Substitutions in a nanobody against a bacterial DUF4357 domain

The starting design is a 116-residue nanobody with no reliably modelled position on its target, a bacterial DUF4357 domain-containing protein. All structures and outcomes here are computed predictions, and none is a laboratory measurement.

Target sequence: MEEFLENIKLLVNALGFKIFEELRKDQTIEEQIKSTFYINAARGANAKGQMTNEGFVVLRNSEIASSPTNSFPQNLINLRQSLIDDDIISLINDKLIFKEDHLFFSPSAAAAVVMGRSANGLIEWKLNDGTILKSVESDN

Starting nanobody: QVQLVESGGGLVQPGGRLRLSCAASGFTFPPSIMQWYRQSPGTERELVAAINTASGRTDYGDSVKGRFTISRDNAKTTVYLEMNSLKPEDTATYYCSAFNLHGLYWGRGTQVTVSS

This is the structural model for those sequences.
């Protein structure tokens, strides 16, 4: 089993394709241990996320800031708006909530959408004990 | 300067119909989501219907699904609620809400009374 899986990983990496994660994964794979990171911040931001090989996943039921700050970059405003327009983020009882897990290309993009401002995801995403994502990534 | 004005409420017999309107004005940034809520005395406010202004996707509270229809006039910032097969349980104050990047806005409400 392990040798077969390692050979598949090598082939996928050589082709630049992450098919291995899809093949190992049913709808909710629990075999991989993933640390859960948190943001609790102003304007109702209360989110959970996990680092993956493809980027950073914000978990379903995460709440985002009700409004962006004045200095929020236009590309991040557009990203936030597209998530609302596509019903990935919905308004439920005055809170903006992720209806499903959503993959962002980076922890910083995820943090910015959640907080409604420019954000360094390596600092803003924290384990329960306050350990920042940057420290966890360094230990890898 | 932002205003949401509901109209079309009134007294109607059971099985009747009404059409509520919500006229939106004064928005610098257009709403992304518009909704109808209702509240009866002694109850919590309940979502009736929602429309995503970009996708046109709609959603309904379970108690009104199949009887009420939310729609929007894209030439105007007006949202409608078509209410069919009205029941005494639909008696409430109906509120329009609009959400944009600045936040959530509410109208003053319009009363709907379903009684024989």
């Amino acid at each position: 089993m392990e040798e077969f899986l390692e050979n598949i990983k090598l082939l996928v990496n050589a082709l630049g394709f992450k098919i291995f994660e899809e093949l190992r994964k049913d709808q909710t794979i629990e075999e991989q241990i993933k640390s859960t990171f948190y943001i609790n911040a102003a304007r109702g931001a209360n989110a959970k996320g996990q680092m993956t090989n493809e980027g950073f996943v914000v978990l379903r039921n995460s709440e985002i800031a009700s409004s962006p700050t004045n200095s929020f970059p236009q590309n991040l405003i557009n990203l936030r708006q597209s998530l609302i327009d596509d019903d990935i983020i919905s308004l439920i009882n005055d809170k903006l909530i992720f209806k499903e897990d959503h993959l962002f290309f980076s922890p910083s993009a995820a943090a910015a959408v959640v907080m409604g401002r420019s954000a360094n995801g390596l600092i803003e995403w924290k384990l329960n004990d306050g350990t920042i994502l940057k420290s966890v990534e360094s230990d890898n | 300067q932002v205003q949401l004005v509901e109209s079309g409420g009134g007294l109607v017999q059971p099985g009747g119909r009404l059409r509520l309107s919500c006229a939106a004005s004064g928005f610098t940034f257009p709403p992304s989501i518009m909704q109808w809520y209702r509240q009866s005395p002694g109850t919590e406010r309940e979502l009736v219907a929602a429309i995503n202004t970009a996708s046109g996707r709609t959603d309904y509270g379970d108690s009104v699904k199949g009887r009420f229809t939310i729609s929007r006039d894209n030439a105007k910032t007006t949202v409608y609620l078509e209410m069919n097969s009205l029941k005494p349980e639909d008696t409430a104050t109906y509120y329009c809400s609009a959400f944009n990047l600045h936040g959530l806005y509410w109208g003053r409400g319009t009363q709907v009374t379903v009684s024989s």

Numbering runs sequentially along each chain, without an antibody scheme. Every substitution is in the nanobody, and each mutant is built on and compared with the current lead, initially the starting design.

The first mutant is F99N in CDR3, where Phe99 has no contacts that can be assigned yet. With F99N, the predicted affinity for the target falls. The mutant also lacks a dependable pose, so contacts cannot explain the cost of trading an aromatic ring for a small amide.

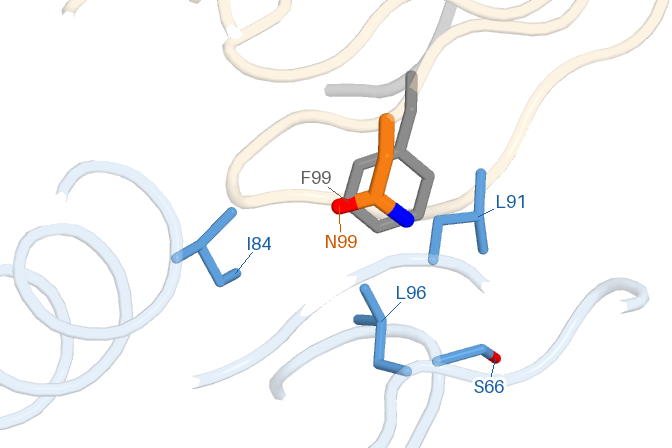
F99N near target Ser66, Ile84, Leu91 and Leu96, with the old side chain gray, the new one orange and target residues blue. Only one of the repeated predictions is pictured each time, with dashes for its possible hydrogen bonds; some don't hold up in repeat predictions, and the text doesn't count them.

N52W and A54Y put two large aromatics into CDR2, at positions whose partners are likewise unknown. Following these substitutions, the target is expected to be bound more weakly than by the current lead. The pose stays unresolved, and neither change can be singled out.

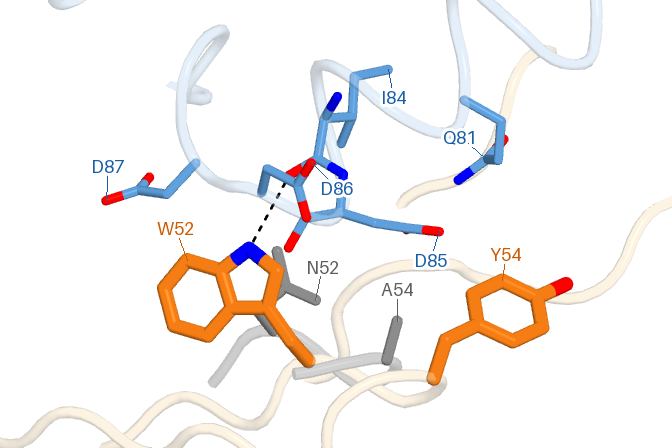
N52W and A54Y near target Gln81, Ile84, Asp85, Asp86 and Asp87.

F29L in CDR1 and T58L in CDR2 replace two more residues without assignable contacts. This mutant is predicted to gain affinity, and it becomes the current lead, carrying both leucines forward. The nanobody now settles onto the target, yet neither leucine touches it consistently. The benefit may be indirect, perhaps through loop shape, and could come from either or both.

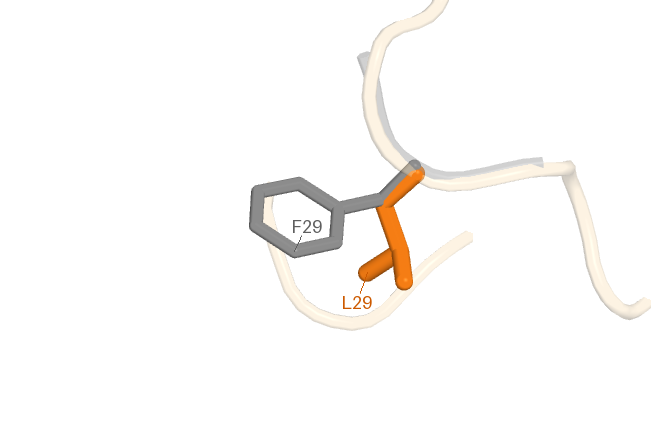
F29L in the superimposed binders, with no target residue near enough to draw.

S32A and I33P change neighbors in CDR1. Ser32 grazes target Gln81, Ile84 and Asp85, while Ile33 rests against target Ile84 and Leu91. If both are made, predicted binding goes down sharply, and the pose becomes uncertain. Proline could distort the backbone and give up hydrophobic contact, though the loss of the serine hydroxyl may also contribute.

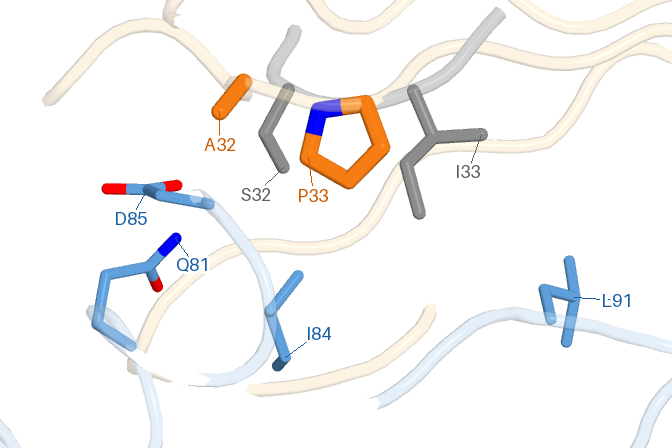
S32A and I33P with target Gln81, Ile84, Asp85 and Leu91.

A54K lengthens a CDR2 residue that lies against target Asp85. In the model, A54K appears roughly neutral, and the current lead stays. Lys54 also lies against Asp85 but forms no salt bridge, which may be why the added positive charge brings no clear gain.

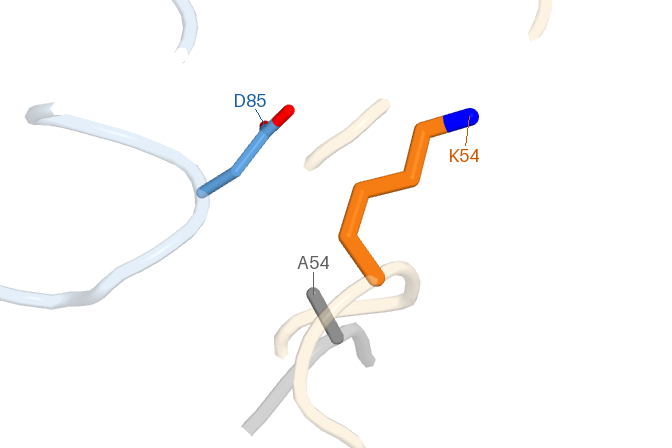
A54K beside target Asp85.

The next mutant combines Q35Y and S55N. Gln35 in CDR1 packs against target Leu91 and hydrogen-bonds to its backbone, and Ser55 in CDR2 hydrogen-bonds to target Asp87. With this pair, modelled affinity falls steeply, and no clear binding position remains. Both new side chains can form hydrogen bonds, but their greater size may spoil the geometry at either site.

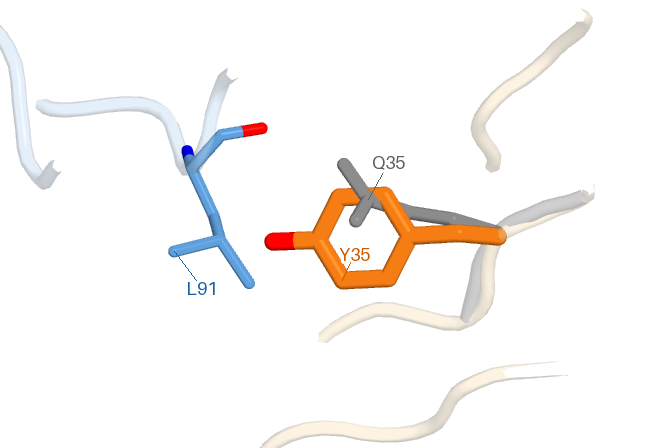
Q35Y beside target Leu91, with the mutant overlaid on the earlier design's pose.

S32L and L101Y enlarge Ser32, with its light contacts to target Gln81, Ile84 and Asp85, and CDR3 Leu101, which leans on target Ile77. Following these substitutions, the target is predicted to be bound far worse than by the current lead. The model cannot place the mutant reliably. Leucine may suit the polar surroundings of position 32 poorly, or tyrosine may be too bulky at 101.

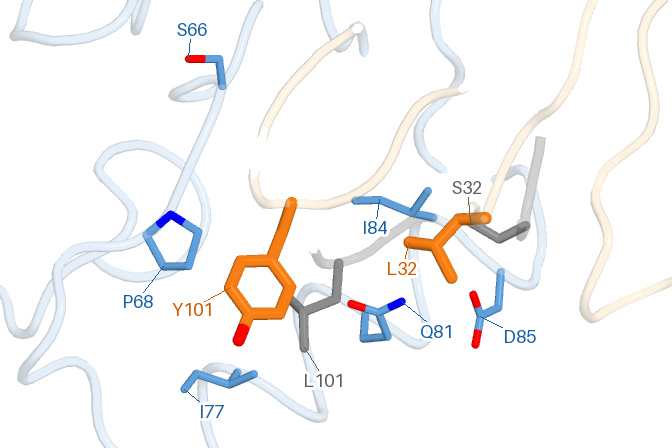
S32L and L101Y with target Ser66, Pro68, Ile77, Gln81, Ile84 and Asp85.

M34L and L104I are both conservative. Met34 in CDR1 has no lasting target contact, and Leu104 in CDR3 packs against target Asp94. The mutant is expected to gain affinity, and it becomes the current lead with both substitutions. Leu34 makes no regular contact either, and Ile104 still meets Asp94, so these contacts do not explain the gain or divide the credit.

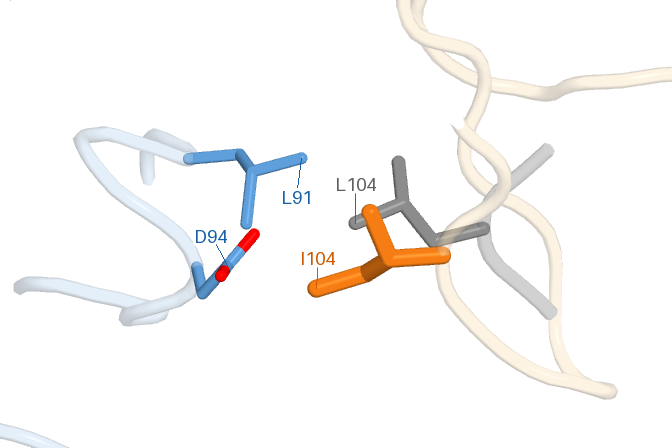
L104I with target Leu91 and Asp94.

N52Y changes a CDR2 residue with several partners. Asn52 hydrogen-bonds to the backbone of target Ile84 and Asp85 and to Asp87, and packs against both aspartates. If tyrosine goes here, computed binding drops a long way, and the pose is no longer dependable. The compact amide probably fits a tight hydrogen-bond network that a large ring cannot reproduce.

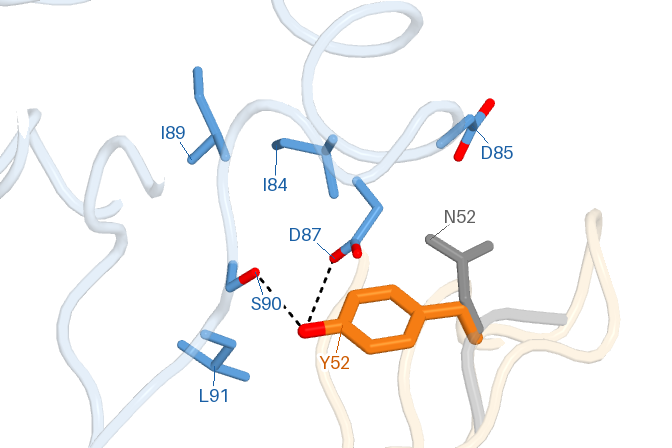
N52Y with target Ile84, Asp85, Asp87, Ile89, Ser90 and Leu91.

S32Q replaces Ser32, which in the current lead hydrogen-bonds to target Gln81. In the model, S32Q appears to boost binding, and this mutant becomes the current lead. Gln32 hydrogen-bonds to Gln81, including its backbone, and to target Asp85. Elsewhere, nanobody Leu101 gains contact with Gln81, and nanobody Asp59 no longer sits close to the like charge of target Asp87. The longer polar side chain probably reaches partners that serine cannot, and may adjust how the nanobody sits.

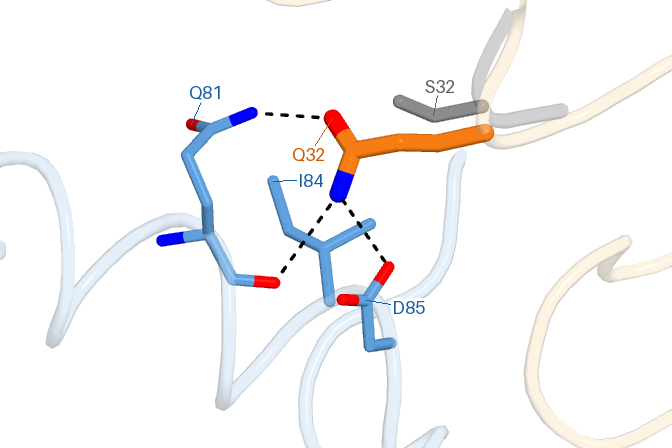
S32Q with target Gln81, Ile84 and Asp85.

N52H returns to Asn52, still bonded to the backbone of target Ile84 and Asp85 and both bonded to and packed against Asp87. With N52H, predicted affinity falls sharply, leaving the binding position unresolved. Histidine can donate and accept hydrogen bonds, so polarity alone seems insufficient here. The size and geometry of the amide likely matter too.

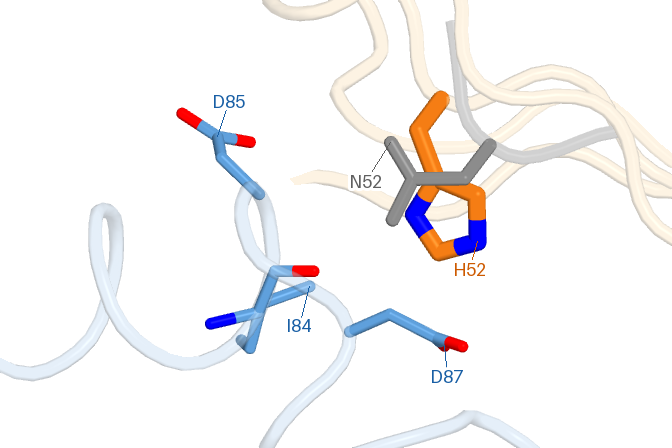
N52H with target Ile84, Asp85 and Asp87.

N52K and I104W alter that same Asn52 network along with the contact between Ile104 and target Asp94. Following this pair, the target is expected to be bound much more weakly than by the current lead, and no trustworthy pose emerges. Lysine complements the nearby aspartates in charge but may be too long to replace the amide's bonds. Tryptophan could add a separate penalty.

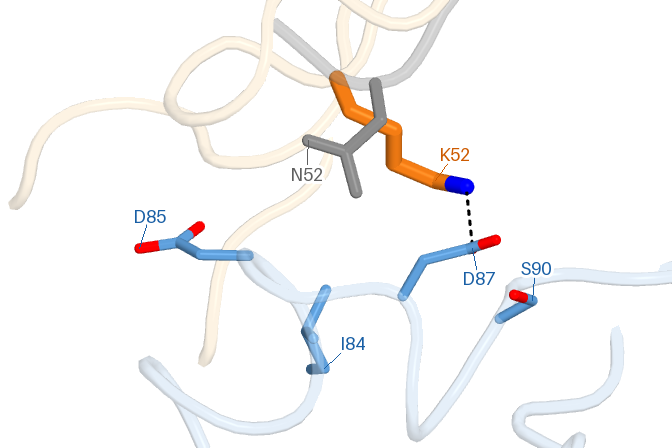
N52K with target Ile84, Asp85, Asp87 and Ser90.

Q35I and R57H replace Gln35, bonded to the backbone of target Leu91, and CDR2 Arg57, which packs against target Asp87 and forms a salt bridge with it. This mutant is predicted to lose a great deal of affinity, and its placement is uncertain. An isoleucine side chain cannot hydrogen-bond, and histidine is shorter than arginine and mostly uncharged, so either substitution could be responsible.

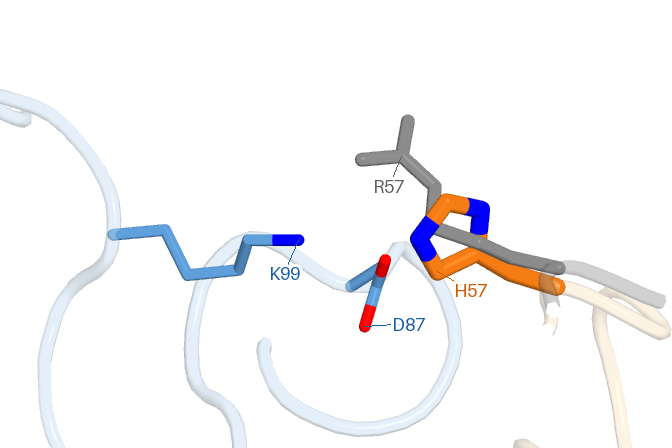
R57H with target Asp87 and Lys99.

N52L and S55I put hydrocarbon in place of two residues that hydrogen-bond to target Asp87, with Asn52 also holding the backbone of target Ile84 and Asp85. If both are made, modelled binding goes down heavily, and the nanobody has no settled position. Leucine is close to asparagine in size, but neither new side chain can satisfy a carboxylate or backbone group, a plausible reason for the loss.

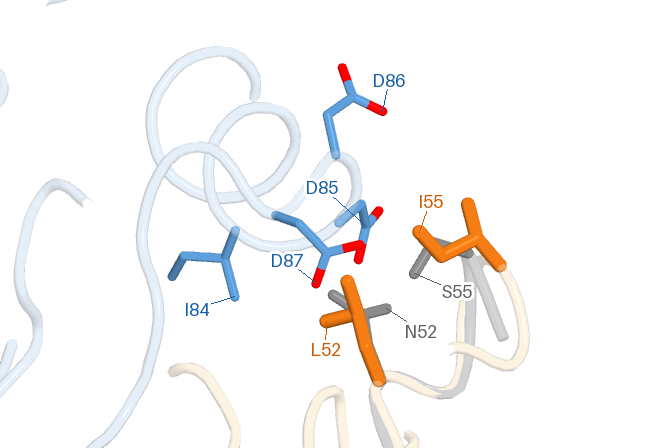
N52L and S55I with target Ile84, Asp85, Asp86 and Asp87, the mutant overlaid on the earlier design's pose.

A54K is now paired with L101I. Ala54 touches target Asp85, and Leu101 packs against target Pro68, Ile77 and Gln81. In the model, the pair appears to compromise binding. Lys54 keeps the Asp85 contact, while Ile101 keeps Pro68 and Gln81 but loses Ile77. Since A54K alone was about neutral in an earlier lead, the changed branching at 101 is the likelier cause, though it is not tested alone.

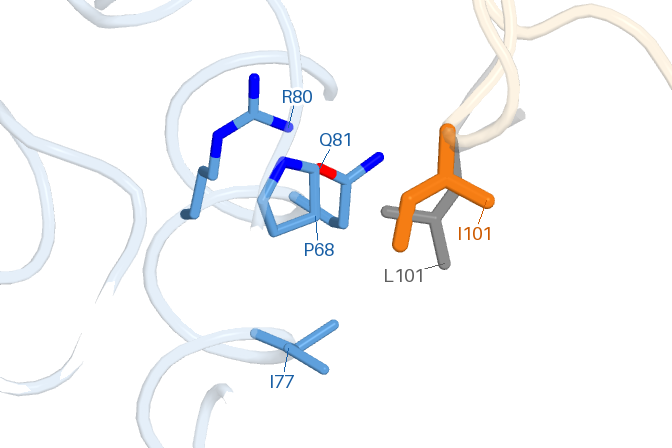
L101I with target Pro68, Ile77, Arg80 and Gln81.

F99L shrinks Phe99, which now rests on a hydrophobic patch formed by target Ile84, Leu91 and Leu96. With F99L, predicted affinity falls steeply, and the pose becomes unreliable. Together with the earlier result for asparagine, this suggests that the patch needs the broad face of the ring and that a smaller side chain, even a hydrophobic one, covers too little.

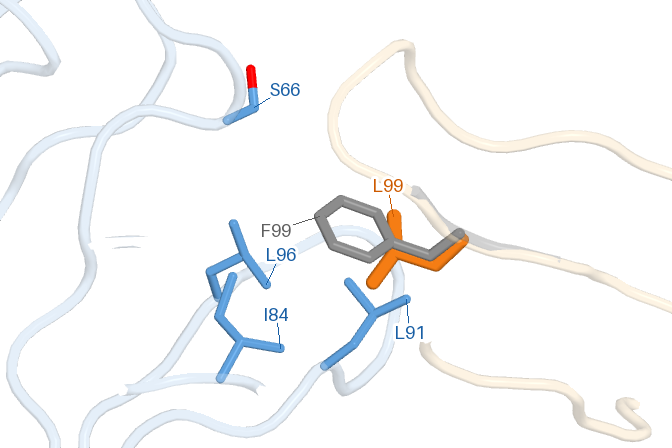
F99L with target Ser66, Ile84, Leu91 and Leu96, the mutant overlaid on the earlier design's pose.

The best design overall is the lead established by S32Q, which carries F29L, S32Q, M34L, T58L and L104I. It is predicted to bind far better than the starting design, and its interface is modelled with confidence.

Final nanobody: QVQLVESGGGLVQPGGRLRLSCAASGFTLPPQILQWYRQSPGTERELVAAINTASGRLDYGDSVKGRFTISRDNAKTTVYLEMNSLKPEDTATYYCSAFNLHGIYWGRGTQVTVSS

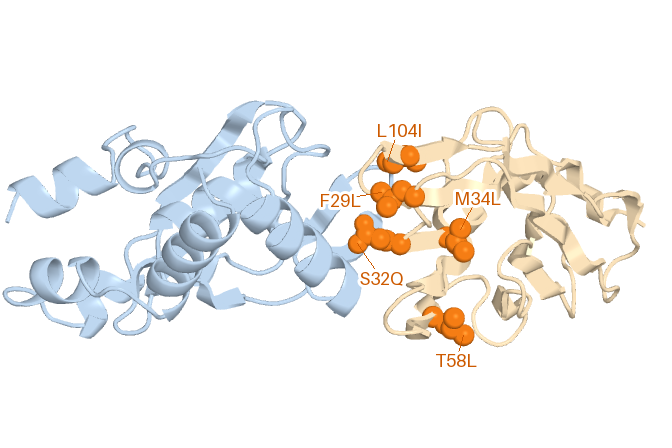
The whole final complex, with the target pale blue, the nanobody pale orange and side chains that differ from the start shown as orange spheres.

Against this target, the predictions favor hydrophobic packing combined with closely fitted polar contacts. The target's Ile84, Leu91 and Leu96 take an aromatic Phe99, with Ile33 also covering the first two, and its Pro68, Ile77 and Gln81 take Leu101. Target Gln81 and Asp85 favor a long, neutral hydrogen-bonding side chain, Gln32. Target Asp87 is held by a small amide, a hydroxyl and a positive charge, namely Asn52, Ser55 and Arg57, with Asn52 also bonding to the backbone of target Ile84 and Asp85.

Gln35 and framework Tyr37 bond to the backbone of target Leu91 and Asn93, respectively, while framework Arg45 forms a salt bridge with target Asp94 and Ile104 packs against it. Tyr37 and Arg45 are never varied, so their importance is inferred from contacts alone. Position 54 accepts alanine or lysine.

The clearest things to avoid are replacing Asn52 and shrinking Phe99. The predictions also favor leaving Ile33, Gln35, Ser55, Arg57 and Leu101 as they are, although that evidence comes only from paired substitutions.